The starting design is a nanobody modelled against a PqqD family protein from Tistrella. Its CDR1, CDR2 and part of its framework rest on the target's strands, while CDR3 runs along one strand and reaches a helix.

Target sequence: MPITPETTVTRNDDLMIAEIDGEVVLMHVDKGNYYGLDQIGSDIWERMAGPVSVADLHAALVADYEGDAEEIRADLMELLERMAEHDLVRVAA

Starting design: EVQLLESGGGEVQPGGSLRLSCAASGFSSSRIILSWYRQAPGKQREWVSTIIGDVYKFYAESVKGRFTISRDNAKNTLYLQMSSLRAEDTAVYYCAKAKFRTGSLYIIPIDYWGQGTLVTVKP

In silico complex, binder last:
Amino acid sequence: MPITPETTVTRNDDLMIAEIDGEVVLMHVDKGNYYGLDQIGSDIWERMAGPVSVADLHAALVADYEGDAEEIRADLMELLERMAEHDLVRVAA
Amino acid sequence: EVQLLESGGGEVQPGGSLRLSCAASGFSSSRIILSWYRQAPGKQREWVSTIIGDVYKFYAESVKGRFTISRDNAKNTLYLQMSSLRAEDTAVYYCAKAKFRTGSLYIIPIDYWGQGTLVTVKP
């Protein structure tokens, strides 16, 4: 399902979650695969504690980070697409 | 170089207990992911339990409430305390260490495997 600014993203409820030195580690219960997030990816993950639209997530990041808003949007979109590909988040229209 | 050596396997009656150990050099930092896997005859290896750092502990549903993972940093040793053992727990048990990488999102592969220790739960 394509991700758009109106898409709502939610964490997959079936993940085990840990944090090491400020960086999030995720694990699928039934697959034994581990995923790591750097500091920025971990911050984005924490902002998805509840369901949130891509547009709202983008706006929050623009407010909190120095940088070009379009670059932030592109990086966010790429990250969310990869998270969805690995079943780390769920998407809804 | 990291070496992982499991011990503590053996035969036990149903309902019994065993404690597995995994001795390793180099397990001295909190930035570490250690796991137990098992492989029963004729089956694929399956995940049993993971400890991340010192405090995050996770268990497969089939062992939850019966197995406890822990580590002792002073001895560089990973443990699996097994209780209420059942016939389906019969397997070779392996410890494993994952390798950290960097990036916004990355897969963390298993880096090292031990040689395994056999646990047999008698019928």

Numbering is sequential along each chain, with no antibody scheme. Binder Y106 and I108 pair backbones with target G36 and Y34, and binder L105 tucks between that strand and the helix. Every structure and outcome here is computed, and nothing has been measured. Each round alters the template, meaning the best design so far, which stays in place unless a variant beats it.

## Round 1: Y106→A

Q: Binder Y106, in CDR3, lies against target G36 and L37 and shares a backbone hydrogen bond with G36. If we introduce Y106→A, should we expect the binder to improve?

A: Yes, a large improvement is expected, and this variant becomes the template. Alanine keeps the backbone bond without the packing, while binder Y56 gains contacts with target E19 and I20. Removing the ring may let the whole binder settle more comfortably.

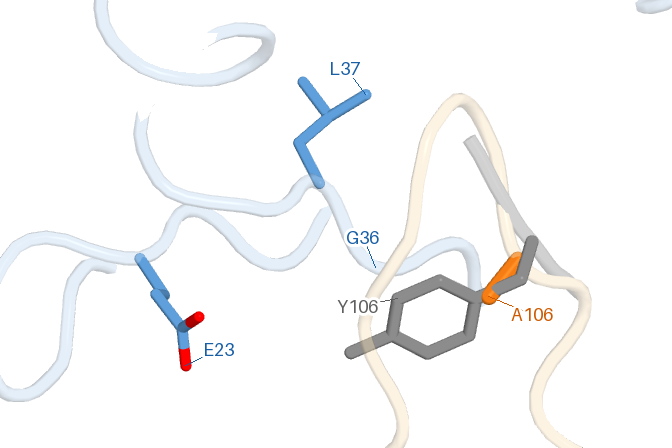
Y106→A near target E23, G36 and L37, with the old side chain gray, the new one orange and target residues blue. Throughout, dashed lines are the polar contacts of just the one model drawn; the text counts only contacts that most of the models share.

## Round 2: G53→F

Q: Binder G53, in CDR2, only grazes target I20. Claim: the G53→F variant and the template bind about equally. True or false?

A: False; the variant is predicted to bind worse. The new ring rests on target I20, but binder F100 loses that contact, suggesting that the rings compete for one surface.

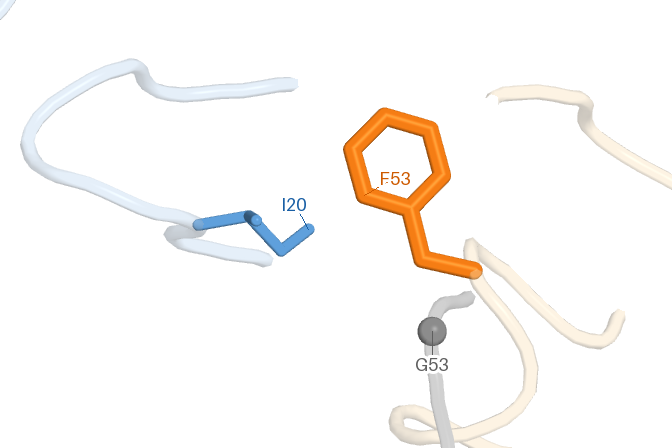
G53→F beside target I20.

## Round 3: F100→D

Q: Binder F100, in CDR3, covers target I20 and V25. Is complex formation favoured or disfavoured by F100→D?

A: Strongly disfavoured, in the prediction. Aspartate finds no lasting partner, and binder T102 loses its hold on target E23. A charged group is probably a poor cover for this hydrophobic patch.

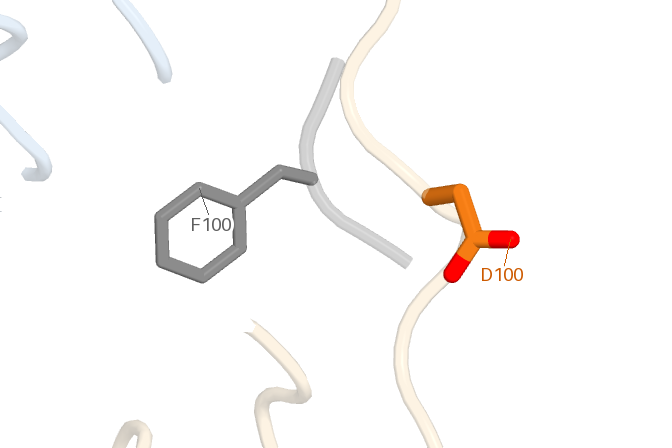
F100→D, with the old binder laid onto the new pose and no target residue near enough to draw.

## Round 4: F58→M

Q: Binder F58, in CDR2, leans on target M16. Where does the F58→M variant land relative to the template?

A: Below it in predicted binding. Methionine still meets target M16, but a flexible chain may support it less well than a flat, rigid ring.

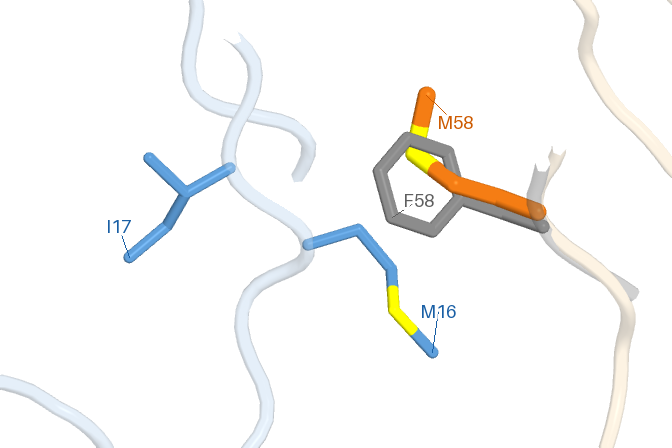
F58→M with target M16 and I17.

## Round 5: I52→L

Q: Binder I52, in CDR2, touches target A18. Is binding gained or reduced with I52→L?

A: Predicted binding is reduced. Leucine leaves target A18 for I20 and V25. The two side chains are equal in size, so the position of the branch probably matters.

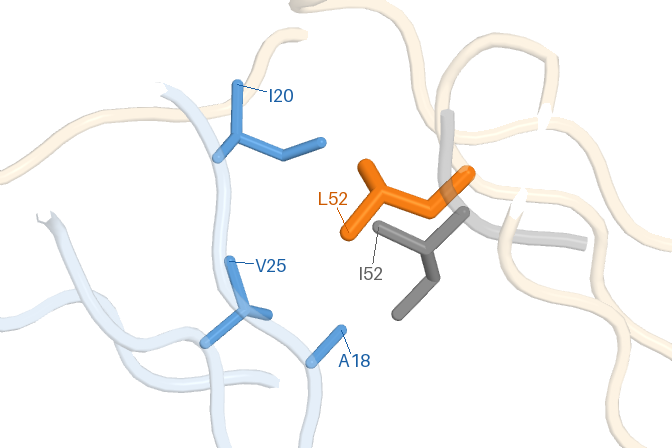
I52→L among target A18, I20 and V25.

## Round 6: L105→V

Q: Binder L105 occupies a pocket formed by target Y35, L37, R82, M83 and L88, and its backbone hydrogen-bonds to R82. If we introduce L105→V, should we expect an improvement?

A: No, expect no meaningful change, so the template keeps leucine. Valine retains the bond and most of the packing, exchanging target L88 for H86. The pocket seems to tolerate a smaller aliphatic group.

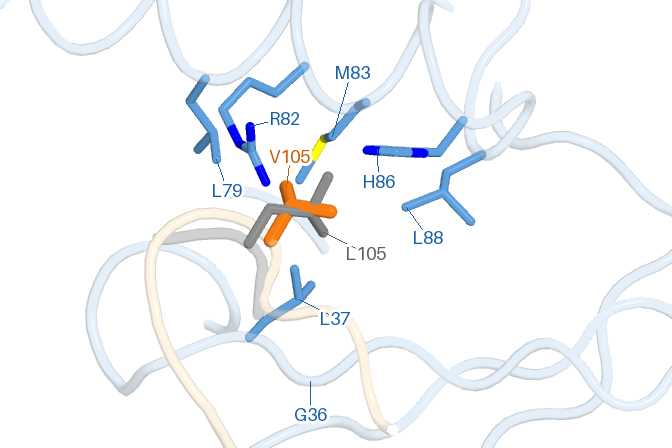
L105→V with target L37, R82, M83, H86 and L88.

## Round 7: I108→V

Q: Binder I108, in CDR3, sits against target Y34 and Y35 and pairs backbones with Y34. Claim: the I108→V variant and the template bind about equally. True or false?

A: False; weaker binding is predicted. Valine keeps the same partners, but binder Y56 loses target E19 and I20. The local contacts do not explain the decline, though the shorter side chain may shift the binder's seating.

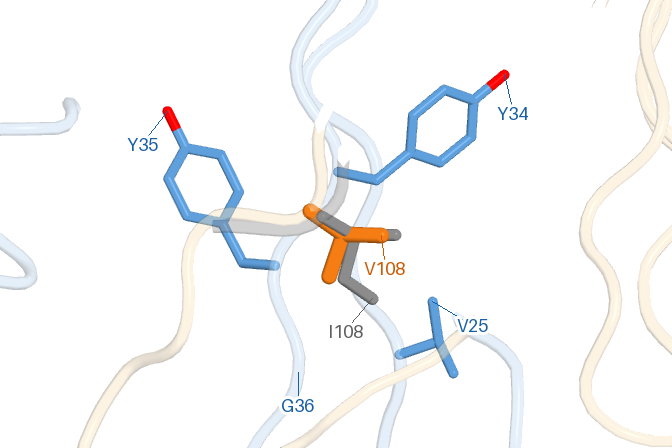
I108→V near target V25, Y34, Y35 and G36.

## Round 8: G103→S

Q: Binder G103, in CDR3, shares a backbone hydrogen bond with target D38. Is complex formation favoured or disfavoured by G103→S?

A: Disfavoured, as modelled. The bond survives and binder S104 adds another to target D38, so the contacts offer no explanation. The loop may need a backbone shape that glycine adopts more easily.

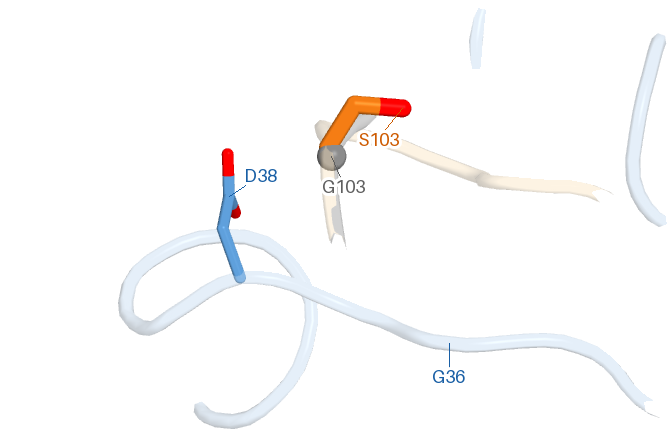
G103→S beside target G36 and D38.

## Round 9: T50→H + F58→R + F100→Y

Q: Binder T50, in CDR2, touches and hydrogen-bonds to target Y34. Binder F58 meets target M16, and binder F100 covers target I20 and V25. Where does T50→H + F58→R + F100→Y land relative to the template?

A: Far below it in predicted binding. All keep their partners, while histidine adds target M27 and tyrosine bonds to the backbone of target I20 and E23. However, binder R31 loses its salt bridge to target D21. Burying polar groups against hydrophobic residues may be costly, but no single change can be blamed.

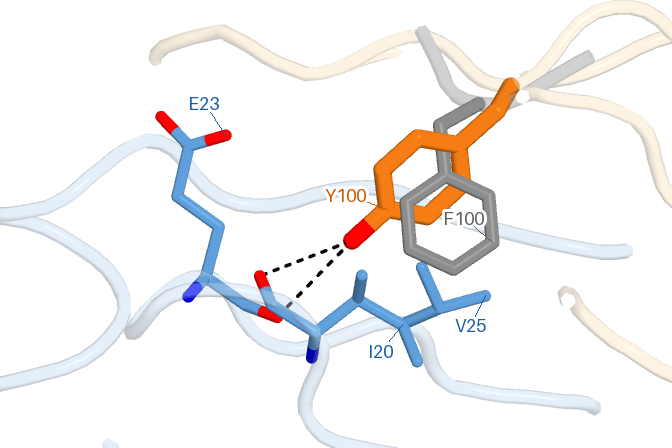
F100→Y with target I20, E23 and V25.

## Round 10: T50→I

Q: Binder T50 offers target Y34 both packing and a hydrogen bond. Is binding gained or reduced with T50→I?

A: Reduced, by prediction. Isoleucine presses on target M27 and Y34 but has no hydroxyl for the bond, and binder W47 loses contact with target M27. The added bulk apparently fails to repay these losses.

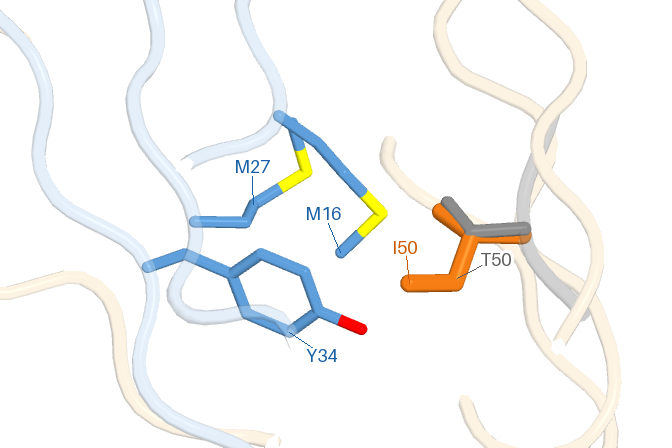
T50→I among target M16, M27 and Y34.

## Round 11: I33→M + Y59→M + G103→K

Q: Binder I33, in CDR1, rests on target Y34. Binder Y59, in CDR2, brushes target M16, and binder G103 bonds to target D38. If we introduce I33→M + Y59→M + G103→K, should we expect an improvement?

A: No, expect a steep decline. The variant cannot be placed reliably on the target, so its contacts cannot be interpreted, and the effects of the three changes cannot be separated.

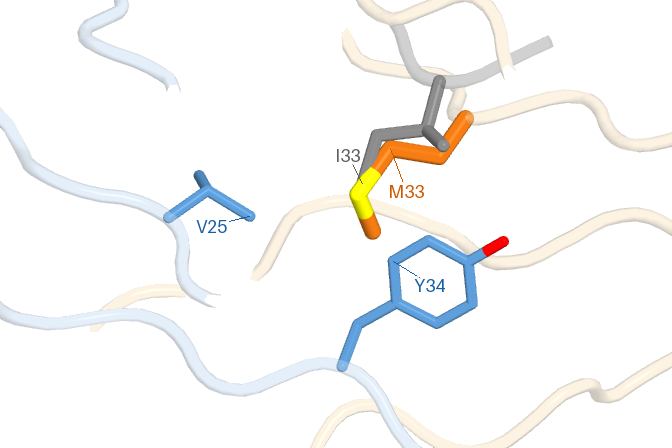
I33→M near target V25 and Y34.

## Round 12: S104→P

Q: Binder S104, in CDR3, only skims target L37, D38, L79 and R82. Claim: the S104→P variant and the template bind about equally. True or false?

A: False; the variant is predicted to bind better and becomes the template. Proline makes similarly faint contact, with target L37, D38, G41 and L79, so packing hardly explains the gain. Its ring restricts the backbone and may hold CDR3 in a suitable shape.

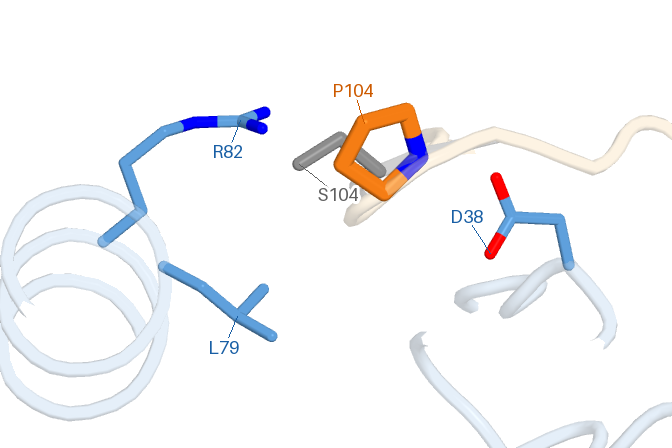
S104→P with target D38, L79 and R82.

## Round 13: G53→A + F100→L + L105→Y

Q: Binder G53 grazes target I20, binder F100 covers target I20 and V25, and binder L105 fills the pocket by the helix. Is complex formation favoured or disfavoured by G53→A + F100→L + L105→Y?

A: Heavily disfavoured, as computed. Alanine still only grazes target I20, and leucine loses target V25. Tyrosine gives up target L37, reaches L79 and hydrogen-bonds to H86. Its ring may be too bulky for the pocket, though this round does not isolate it.

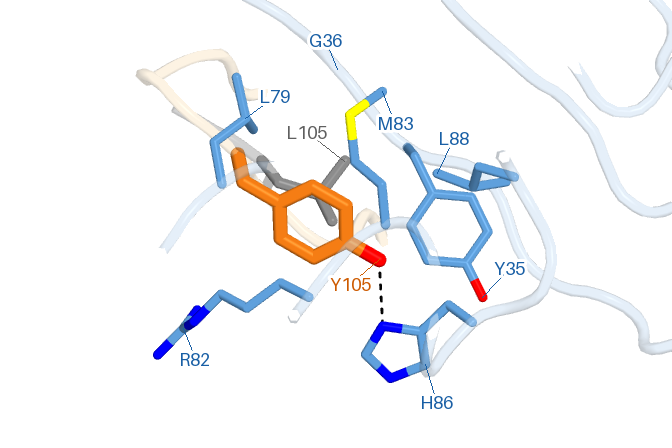
L105→Y with target Y35, L79, R82, M83, H86 and L88.

## Round 14: D54→V + F100→I + I107→P

Q: Binder D54, in CDR2, has no regular target partner. Binder F100 covers target I20 and V25, and binder I107, in CDR3, touches target Y35 and H86. Where does D54→V + F100→I + I107→P land relative to the template?

A: Above it in predicted binding, and all three changes carry forward. Valine makes no lasting contact, isoleucine keeps target V25, and proline only brushes target Y34 and Y35. Binder I52 picks up target I20. A stiffer CDR3 or less negative charge near an acidic target could help, but the credit belongs to the set.

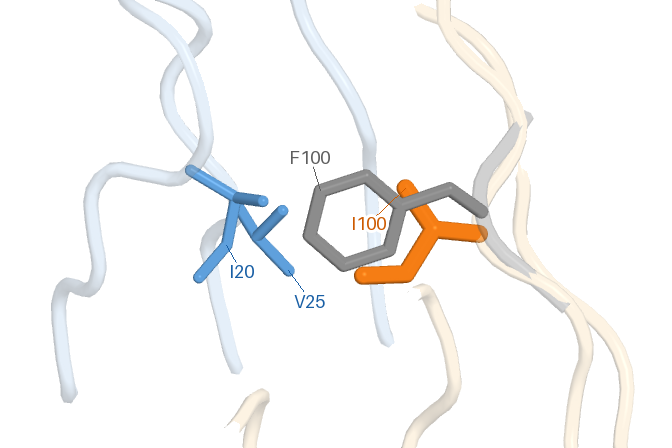
F100→I beside target I20 and V25.

## Round 15: F58→V + I100→L + L105→Y

Q: Binder F58 meets target M16, binder I100 meets target V25, and binder L105 sits in its pocket. Is binding gained or reduced with F58→V + I100→L + L105→Y?

A: Predicted binding is greatly reduced. Valine adds target M27, leucine adds target I20, and tyrosine again trades target L37 for L79 and H86. Binder W47 and I52 lose target M16 and A18, respectively. Leucine at 100 and tyrosine at 105 also appear in round 13, which casts suspicion on both without separating them.

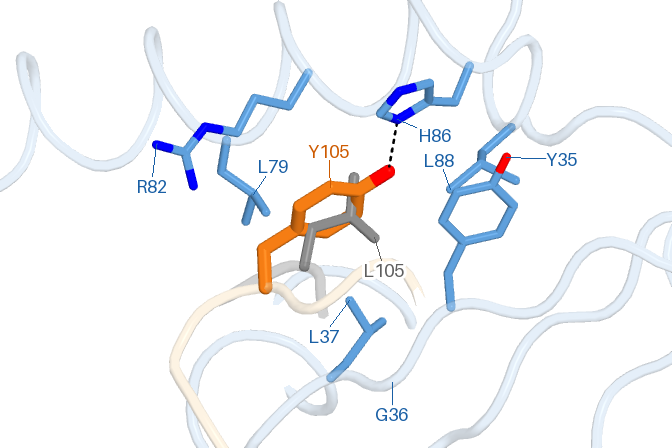
L105→Y among target Y35, L37, L79, R82, H86 and L88.

## Round 16: L105→D

Q: Binder L105 still nestles among target Y35, L37, R82, M83 and L88. If we introduce L105→D, should we expect the binder to improve?

A: No, expect a decline. Aspartate touches only target R82, with no salt bridge, and the backbone hydrogen bond disappears. Leaving the hydrophobic pocket unfilled is the likely cost.

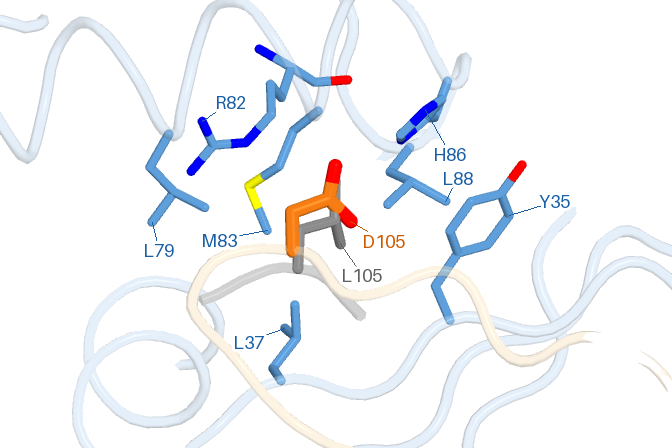
L105→D with target Y35, L37, R82, M83 and L88.

## Round 17: G103→Q

Q: Binder G103 now shares backbone hydrogen bonds with target G36 and D38. Claim: the G103→Q variant and the template bind about equally. True or false?

A: False; the variant is expected to bind worse. Glutamine keeps the bond to target D38 but loses the one to G36. As with serine, adding a side chain may strain the loop.

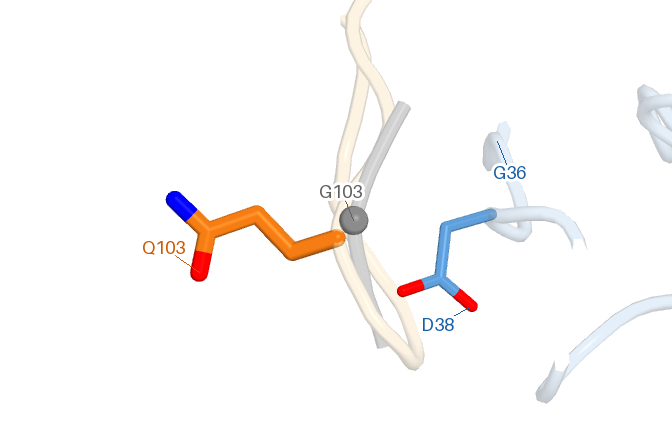
G103→Q beside target G36 and D38.

## The resulting design and its interface

The best design overall is the template from round 14, carrying D54→V + F100→I + S104→P + Y106→A + I107→P. It is predicted to bind far better than the start, and its interface is modelled with confidence.

Final design: EVQLLESGGGEVQPGGSLRLSCAASGFSSSRIILSWYRQAPGKQREWVSTIIGVVYKFYAESVKGRFTISRDNAKNTLYLQMSSLRAEDTAVYYCAKAKIRTGPLAPIPIDYWGQGTLVTVKP

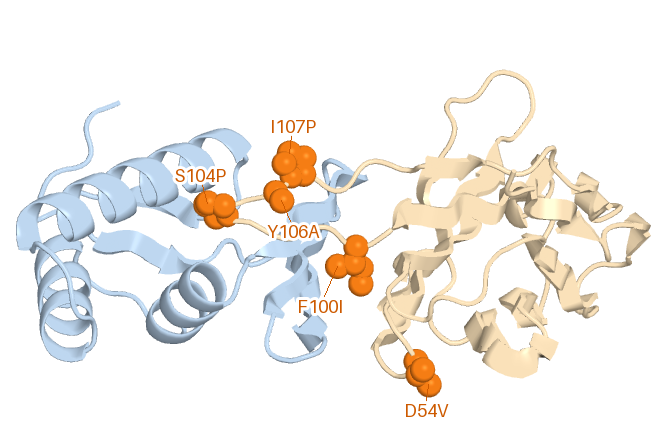
The whole final complex, with the target pale blue, the binder pale orange and side chains that differ from the start as orange spheres.

The predictions favour a CDR3 that grips through its backbone, with binder G103, A106 and I108 bonding along target Y34, G36 and D38. They prefer glycine at 103, alanine over tyrosine at 106 and isoleucine over valine at 108. Proline helps at 104 and is at least tolerated at 107.

Around that pairing, they favour well-fitted hydrophobic side chains: leucine or valine at binder 105 for the pocket, phenylalanine or isoleucine at binder 100 over target V25, isoleucine at binder 52 against target A18, and phenylalanine at binder 58 on target M16. Binder I33, W47 and Y56 complete the packing. Polar groups have specific partners, with binder T50 bonding to target Y34, binder R31 to target D21 and E23, and binder T102 to target E23.

The predictions argue against aspartate at binder 100 or 105, a bulky ring at 53, replacing glycine at 103 and, less certainly, leucine at 100 together with tyrosine at 105. They reward fit and loop shape more consistently than extra contacts.